Editing an antibody Fv against an anti-sigma-B factor antagonist

Target, the anti-sigma-B factor antagonist from Planctomycetota: MLPSGMEIDINTGVATCKIDLPEVTHLEMQEMVDECMSLMRNDNIRNFVFDLEAVEFLASSCIGALVSFLQDIEHVKGKIAIANCKDNVSFLFKVTRLDSVFAIYDDVDDAIASF

Starting Fv, with heavy (H:) and light (L:) chains each numbered sequentially: VH: QVQLQESGAELVRPGASVKLSCKASGYKYTYVIINWVKQRPGQGLEWIGNIELQTDKENYNQKFKDKATLTVDKSSNTAYIQLSSPTSEDSAVYYCTRRRKRQRYWGQGTTLTVSA VL: DIQLTQSPALMSASPGEKVTMTCSASSSVALRYWYQQKPRSSPKPWIYLASRLTSGVPARFSGSGSGTSYSLTISSMEAEDAATYYCQQGYQHPNTFGGGTKLELK

Here is the predicted structure of the unmutated complex.
Amino acid sequence: MLPSGMEIDINTGVATCKIDLPEVTHLEMQEMVDECMSLMRNDNIRNFVFDLEAVEFLASSCIGALVSFLQDIEHVKGKIAIANCKDNVSFLFKVTRLDSVFAIYDDVDDAIASF
Amino acid sequence: QVQLQESGAELVRPGASVKLSCKASGYKYTYVIINWVKQRPGQGLEWIGNIELQTDKENYNQKFKDKATLTVDKSSNTAYIQLSSPTSEDSAVYYCTRRRKRQRYWGQGTTLTVSA
Amino acid sequence: DIQLTQSPALMSASPGEKVTMTCSASSSVALRYWYQQKPRSSPKPWIYLASRLTSGVPARFSGSGSGTSYSLTISSMEAEDAATYYCQQGYQHPNTFGGGTKLELK
């Protein structure tokens, strides 16, 4: 749980993954994705919400890991939602066109409810 | 920043369909869910349902599924609740609400009065 | 459906008294919100995430609890605190509210 800098709360089959790092680069994102993959494989979790409230900076190098994880989750008919992005992180999703790939909510509970 | 502008008070006769509005602002690239809540005079709060503005995805409290219809106009960022065949039991204040950053924001409410 | 039962339905407190009211859930739930409502006004967000005060809420208020048992506490009652308080779980459908606790000034 703690080595990834991500706090995970599982409720009603949805994993809410709060990223508690102000800066997230490729290495941190890959560790977080690996932990989520373990939940998918070992605990049958199919629906994930990433809560980015604490994230001040998300490196563009993280995009590949997120997209790869989305593909793995879609293969098992799961879903991923993003919540609580700061404006600069929201802008990164917009310019990379990930706002058309991920549903991005202003609120983590709205993201959970979207499943 | 977050604003929910509800329509003004309504007085209707029984059976006359009524449609209340809630215009949402304070978002750019995100999906927004508008919830509707009913409160009869001197009584508690009841969740009617919600609707996602971007996708028209709706969820209803089963108690209200035959009474309320939730719709959206994406071009004006406005959610609507339509009440079919209103009776005096539908006289209430209707609130729209929305969440942002784990807080809930409320409109000022629209009072609906269904005359006898 | 998750039912939220608030207790007591009605209570009174004198200025300076500690006030505690409860919200019990029929199954384990992450309670999200407490609201304060005065007559002829919309509900005002008061506490979110069970324990965090909304901006502008006096520090004498606190929230606590987990699982099926939650509480709202006023450490020292003031006249302005007389109101009806509602709890809400707001992400499982149907969303549900407690029936309310009306707090009156003695």

The structures and binding effects described here are computed predictions, not experimental measurements.

Mutant 1. Let's talk about H:K57→V/H:R102→Y. In the starting design, our first reference, H:K57 hydrogen-bonds to the backbone of target S114 (target residues carry no prefix). H:R102 forms a salt bridge with D51 and contacts D107 and V108. The edits are predicted to hurt binding badly. No reliable pose emerges, possibly because two positive charges are withdrawn from a largely acidic site.

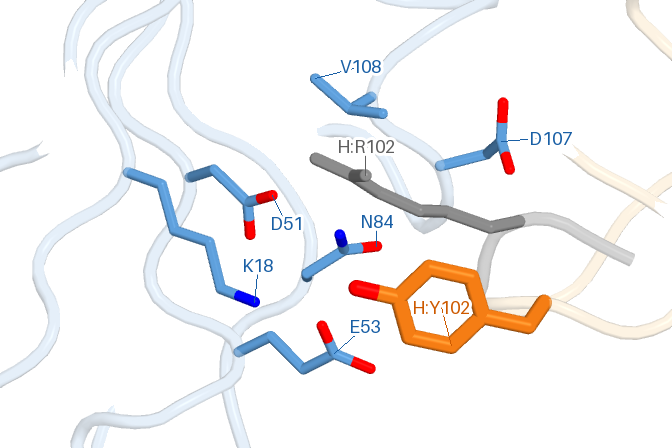
H:R102→Y overlaid on the reference pose, with the old side chain gray, the new one orange and target residues, including D51, D107 and V108, blue. Only one of the repeated predictions is pictured each time, with dashes for its possible hydrogen bonds; the text goes by what most predictions agree on, which may be fewer bonds.

Mutant 2. H:R102→P/H:Q103→N replaces the same arginine and a glutamine that grazes D107. Once these edits are in, expected affinity is far lower. The model cannot place the binder confidently. Proline cannot pair with D51 and may also distort the loop.

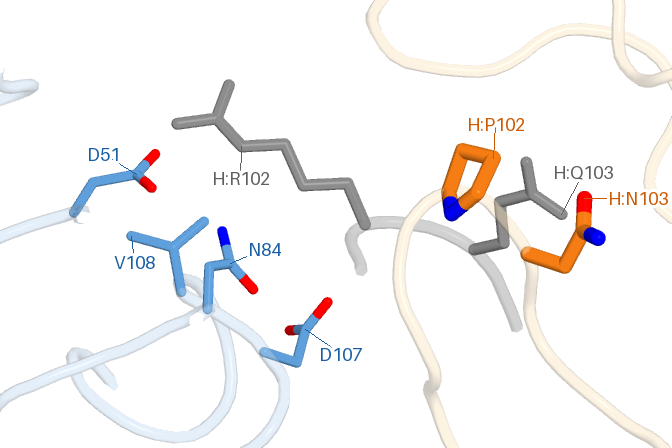
H:R102→P/H:Q103→N overlaid on the reference pose near target D51, D107 and V108.

Mutant 3. H:Y29→F/H:K101→R alters a tyrosine lying against S90 and K94, and a lysine hydrogen-bonded to the N84 and D106 backbones. The modelled complex binds far more tightly and becomes the reference. H:F29 adds contact with D99, while H:R101 adds a hydrogen bond to the E53 backbone and rests against N84 and K86, despite the latter's like charge. Nearby, H:Y27 gains S90. Arginine's extra hydrogen-bond donors plausibly help, though either edit could drive the gain.

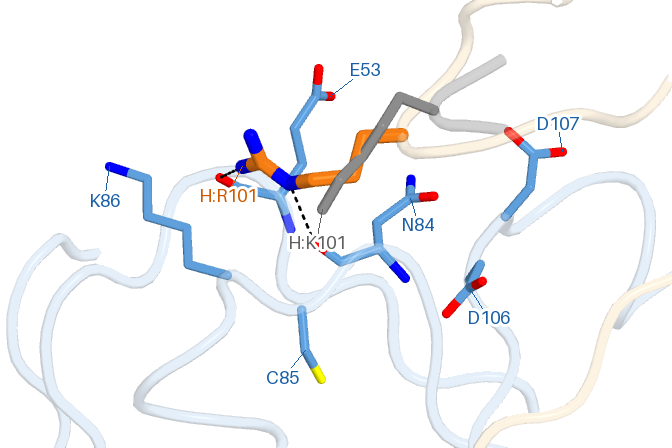
H:K101→R with target E53, N84, K86 and D106.

Mutant 4. H:K57→G/L:L31→I changes the lysine bonded to S114 and a leucine with no stable target contact. Note on this pair: predicted binding goes down sharply. No dependable pose is found. Glycine has no side chain to reach S114, which may be the greater cost.

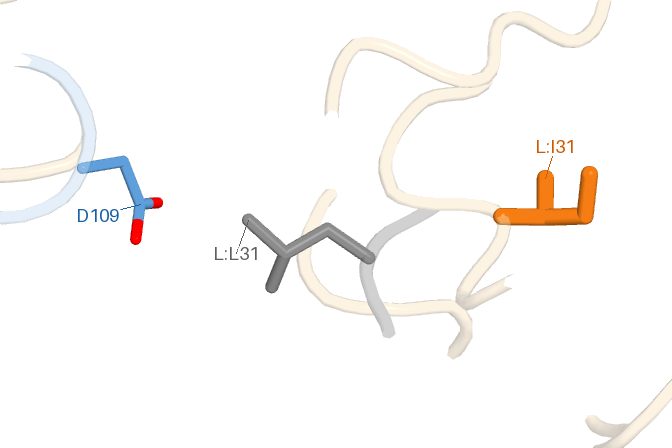
L:L31→I overlaid on the reference pose beside target D109.

Mutant 5. H:R102→K/L:L31→A changes that leucine and the arginine that now bridges both D51 and E53. The computed outcome against the reference is a large loss. The pose is uncertain. Lysine keeps the charge, so arginine's broad, forked tip may matter for engaging two acids, although the alanine could also contribute.

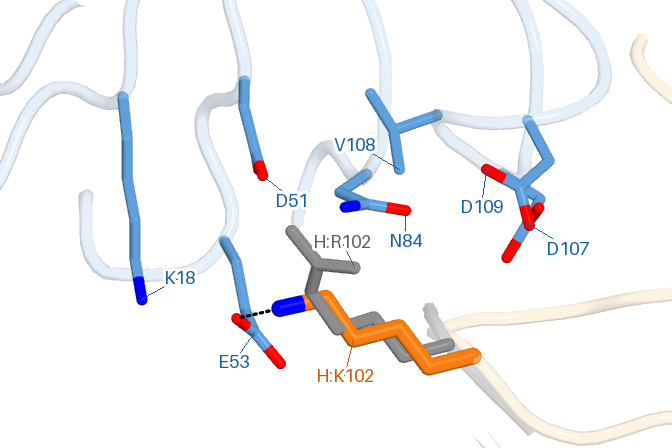
H:R102→K with target D51, E53 and D107.

Mutant 6. H:E52→I/H:R100→H replaces a glutamate hydrogen-bonded to Y105 and an arginine that pairs with D87 and touches D106. By prediction, this binder should bind far less avidly than the reference. It has no convincing pose, perhaps because isoleucine's side chain cannot hydrogen-bond and the mostly neutral histidine is a poor partner for aspartate.

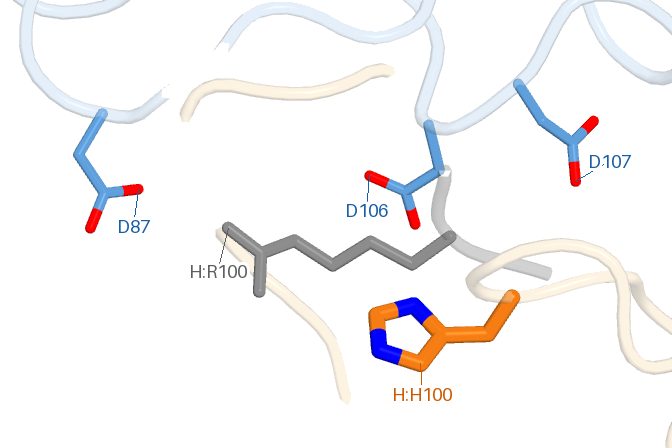
H:R100→H with target D87, D106 and D107.

Mutant 7. Consider H:Y31→L/H:R102→K. H:Y31 lies along A103, I104 and Y105, bonding backbone to backbone with I104 and D106, while H:R102 holds D51 and E53. The edits severely hurt predicted binding. The binder again lacks a clear placement, which adds suspicion to the lysine shared with mutant 5 without clearing the leucine.

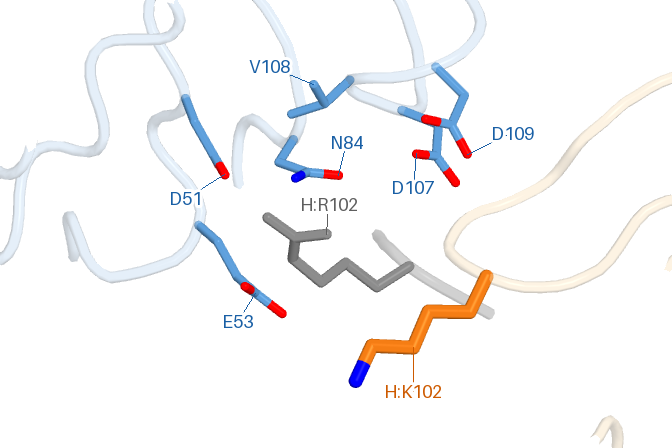
H:R102→K with target D51, E53 and V108.

Mutant 8. L:L31→I/L:Y33→S changes a leucine without steady contacts and a tyrosine that brushes D109. With both in the sequence, expected affinity is much lower. L:I31 gains D109 and I112, but L:S33 has no stable partner, H:Y27 loses S90, and H:F29 loses S90 and D99. The light-chain gain appears to come at the first heavy-chain loop's expense.

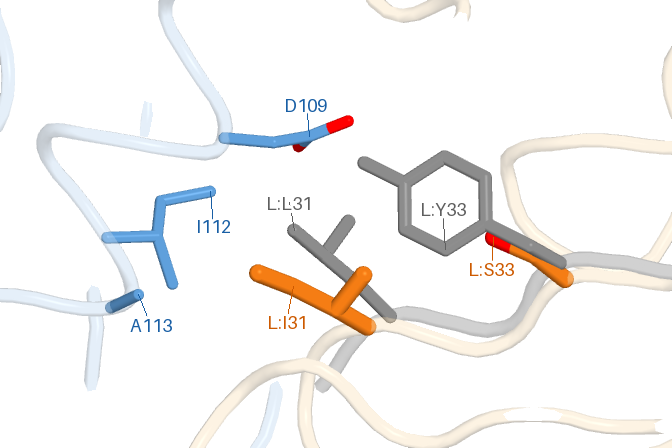
L:L31→I/L:Y33→S near target D109, I112 and A113, with the reference overlaid on the new pose.

Mutant 9. H:Y27→N/H:R101→S shortens a tyrosine resting on D87 and S90 and the arginine contacting E53, N84, K86 and D106. The modelled complex binds far less tightly than the reference. Its geometry is unresolved, but these small polar side chains probably cannot span the same distances.

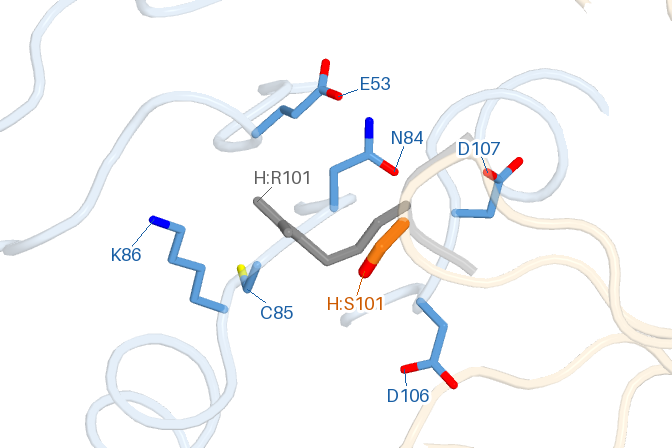
H:R101→S overlaid on the reference pose near target E53, N84 and K86.

Mutant 10. H:Y31→R/L:Y91→W replaces the tyrosine lying along A103 to Y105 and another that skims N11 and T12. Note the result: computed binding goes down. L:W91 settles against N11, but H:R31 lacks the tyrosine's I104 packing and backbone bond to D106. An aromatic ring may suit this stretch better.

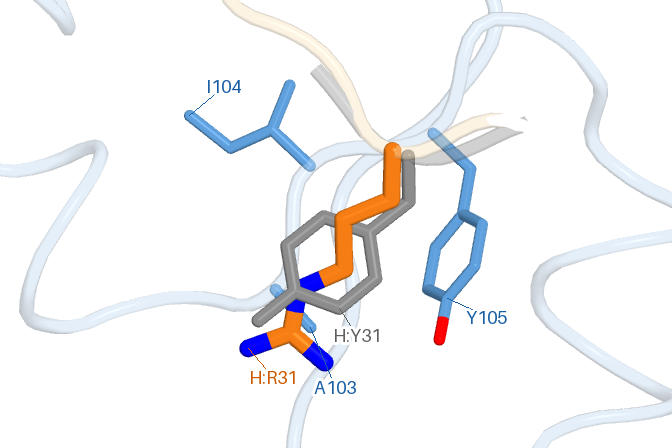
H:Y31→R with target A103, I104 and Y105.

Mutant 11. H:I33→V/H:K57→R changes an isoleucine touching D110 and the lysine bonded to the S114 backbone. Compared with the reference, the predicted outcome is a gain, and this mutant becomes the new reference. H:V33 still touches D110, H:R57 rests against S114 without the hydrogen bond, and H:R99 loses contact with D109. These contacts do not explain the improvement.

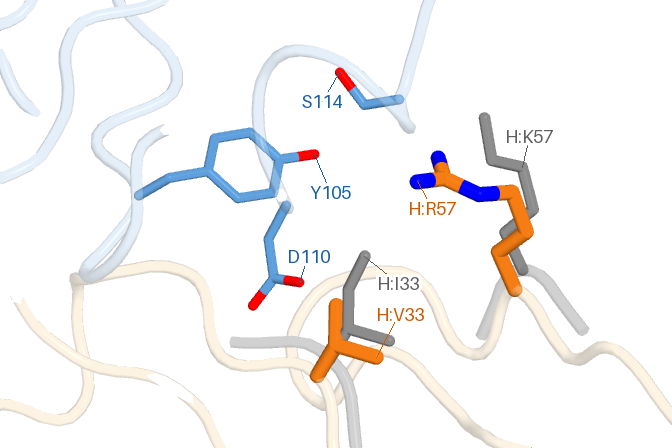
H:I33→V/H:K57→R with target Y105, D110 and S114.

Mutant 12. H:Y31→R/L:N95→R replaces the tyrosine along A103 to Y105 and an asparagine with no lasting contact. In the model, this binder should bind much less avidly than the reference. H:R31 keeps the tyrosine's contacts this time, and L:R95 only grazes D109 and A113. The cost may lie elsewhere: H:Y27 leaves D87 and S90, and H:R99 switches a salt bridge from D110 to D109.

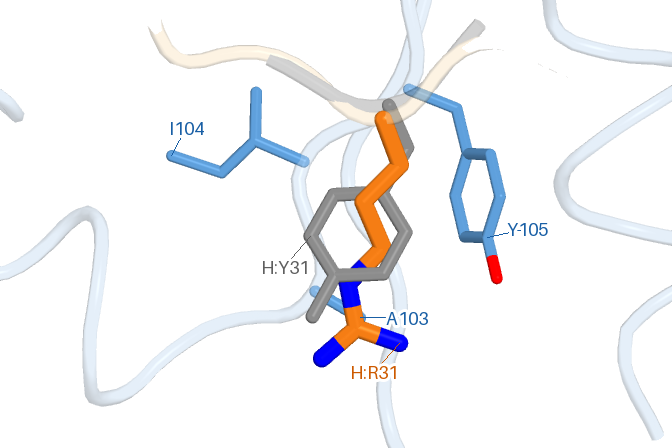
H:Y31→R beside target A103, I104 and Y105.

Mutant 13. Let's look at H:R99→N/L:N95→R, which changes the arginine bridging D107 and D110 and the same unengaged asparagine. It hurts predicted binding. H:N99 hydrogen-bonds to D110 and L:R95 forms a salt bridge there, but the pose shifts and H:Y27 loses D87 and S90. A charge supplied from another loop seems an imperfect substitute.

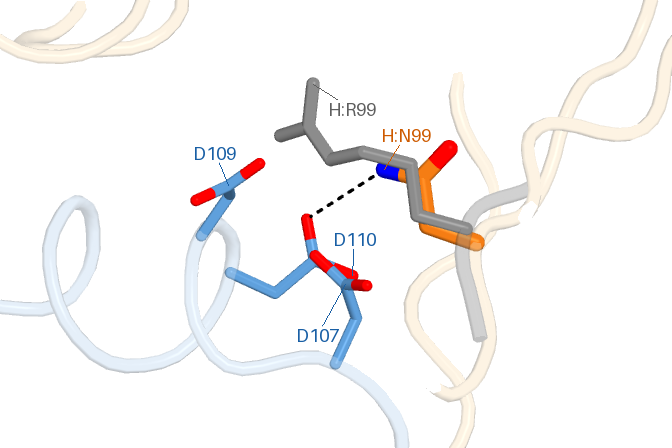
H:R99→N with target D107, D109 and D110.

Mutant 14. H:R98→E/H:R101→N replaces one arginine paired with D106 and another bonded to the E53, N84 and D106 backbones. Once both edits are made, computed affinity is far lower. No trustworthy pose remains. Glutamate probably repels D106, and asparagine lacks arginine's reach.

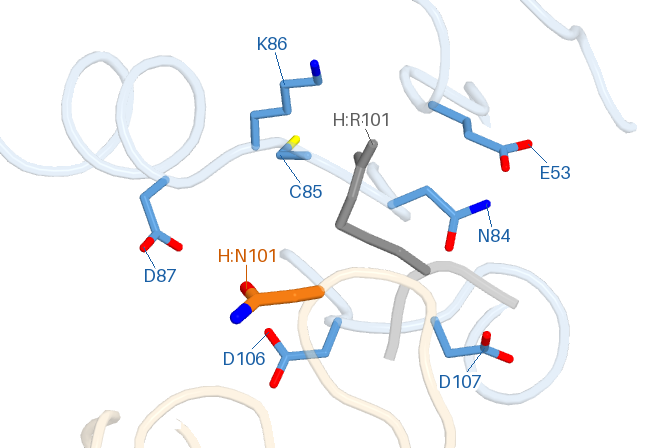
H:R101→N overlaid on the reference pose near target E53, N84 and D106.

Mutant 15. H:V33→Y/H:R102→W puts aromatic rings in place of the valine touching D110 and the arginine bridging D51 and E53. The complex is predicted to bind much less tightly than the reference. The model finds no firm placement. Lost salt bridges and crowding are both plausible causes.

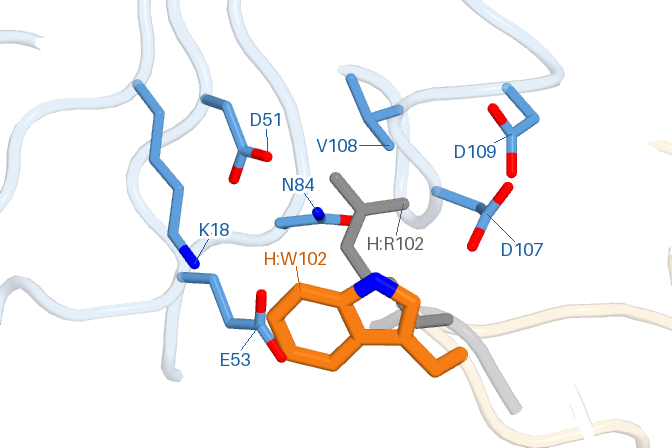
H:R102→W overlaid on the reference pose near target D51, E53 and D107.

Mutant 16. H:R57→G/H:R98→K changes the arginines that rest on S114 and pair with D106, respectively. Note on these edits: modelled binding falls steeply. The pose is unresolved, as in the other mutants that shorten residue H:57. Lost reach there is a reasonable suspect, though lysine may also engage D106 less well.

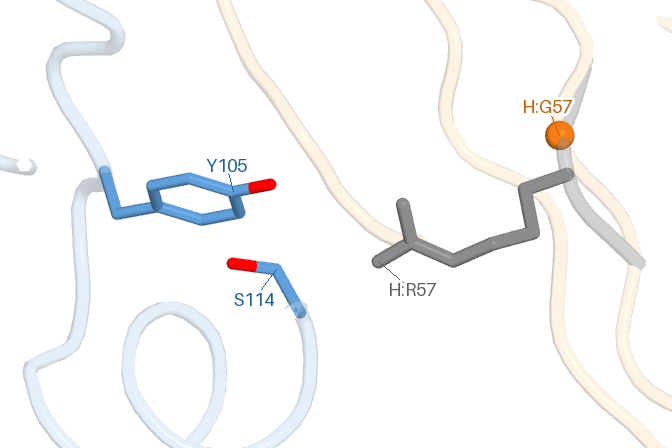
H:R57→G overlaid on the reference pose near target Y105 and S114.

Mutant 17. H:T30→R/H:R99→N replaces a threonine that touches I104 and hydrogen-bonds to D106, plus the arginine bridging D107 and D110. Against the reference, the predicted outcome is a large loss. H:R30 forms salt bridges with D87 and D106, but H:N99 cannot keep the arginine's bridges, H:Y27 loses D87 and S90, and H:F29 loses S90. The new charge pairs apparently fail to repay those losses.

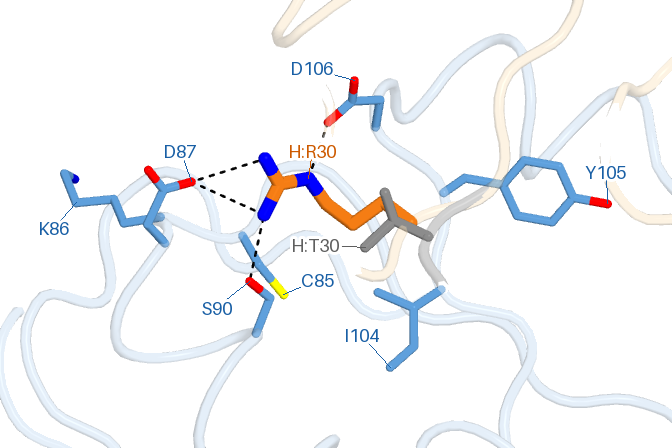
H:T30→R with target D87, I104 and D106.

The best design overall is mutant 11, which carries H:Y29→F/H:I33→V/H:K57→R/H:K101→R and is predicted to bind far better than the start: VH: QVQLQESGAELVRPGASVKLSCKASGYKFTYVVINWVKQRPGQGLEWIGNIELQTDRENYNQKFKDKATLTVDKSSNTAYIQLSSPTSEDSAVYYCTRRRRRQRYWGQGTTLTVSA VL: DIQLTQSPALMSASPGEKVTMTCSASSSVALRYWYQQKPRSSPKPWIYLASRLTSGVPARFSGSGSGTSYSLTISSMEAEDAATYYCQQGYQHPNTFGGGTKLELK

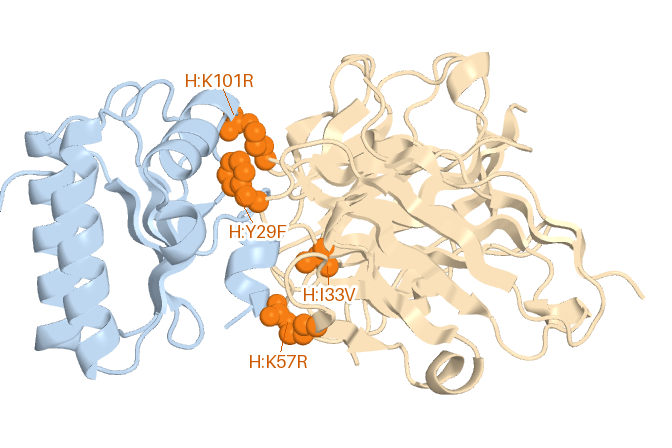
The final complex, with the target pale blue, the binder pale orange and side chains that differ from the start as orange spheres.

The predictions favor an arginine-rich third heavy-chain loop against this acidic surface. H:R98 pairs with D106, H:R99 with D107 and D110, H:R100 with D87, and H:R102 with D51 and E53, while H:R101 hydrogen-bonds to the target backbone.

In the first heavy-chain loop, they favor aromatic H:Y27 and H:F29 against the helix around S90, with small, polar H:T30 and aromatic H:Y31 along A103 to D106. Support comes from a hydrogen-bonding H:E52 at Y105, a compact H:V33 at D110 and a long, basic H:R57 at S114. The light chain adds modest packing through L:L31 on D109 and L:Y91 on I112.

Since the edits all come in pairs, these individual preferences are inferences. The predictions argue against replacing the third loop's arginines, even with lysine, shortening residue H:57 or substituting H:Y31. They also warn against gaining contacts at the first loop's expense: every losing mutant that retains a pose gives up the contact between H:Y27 and S90.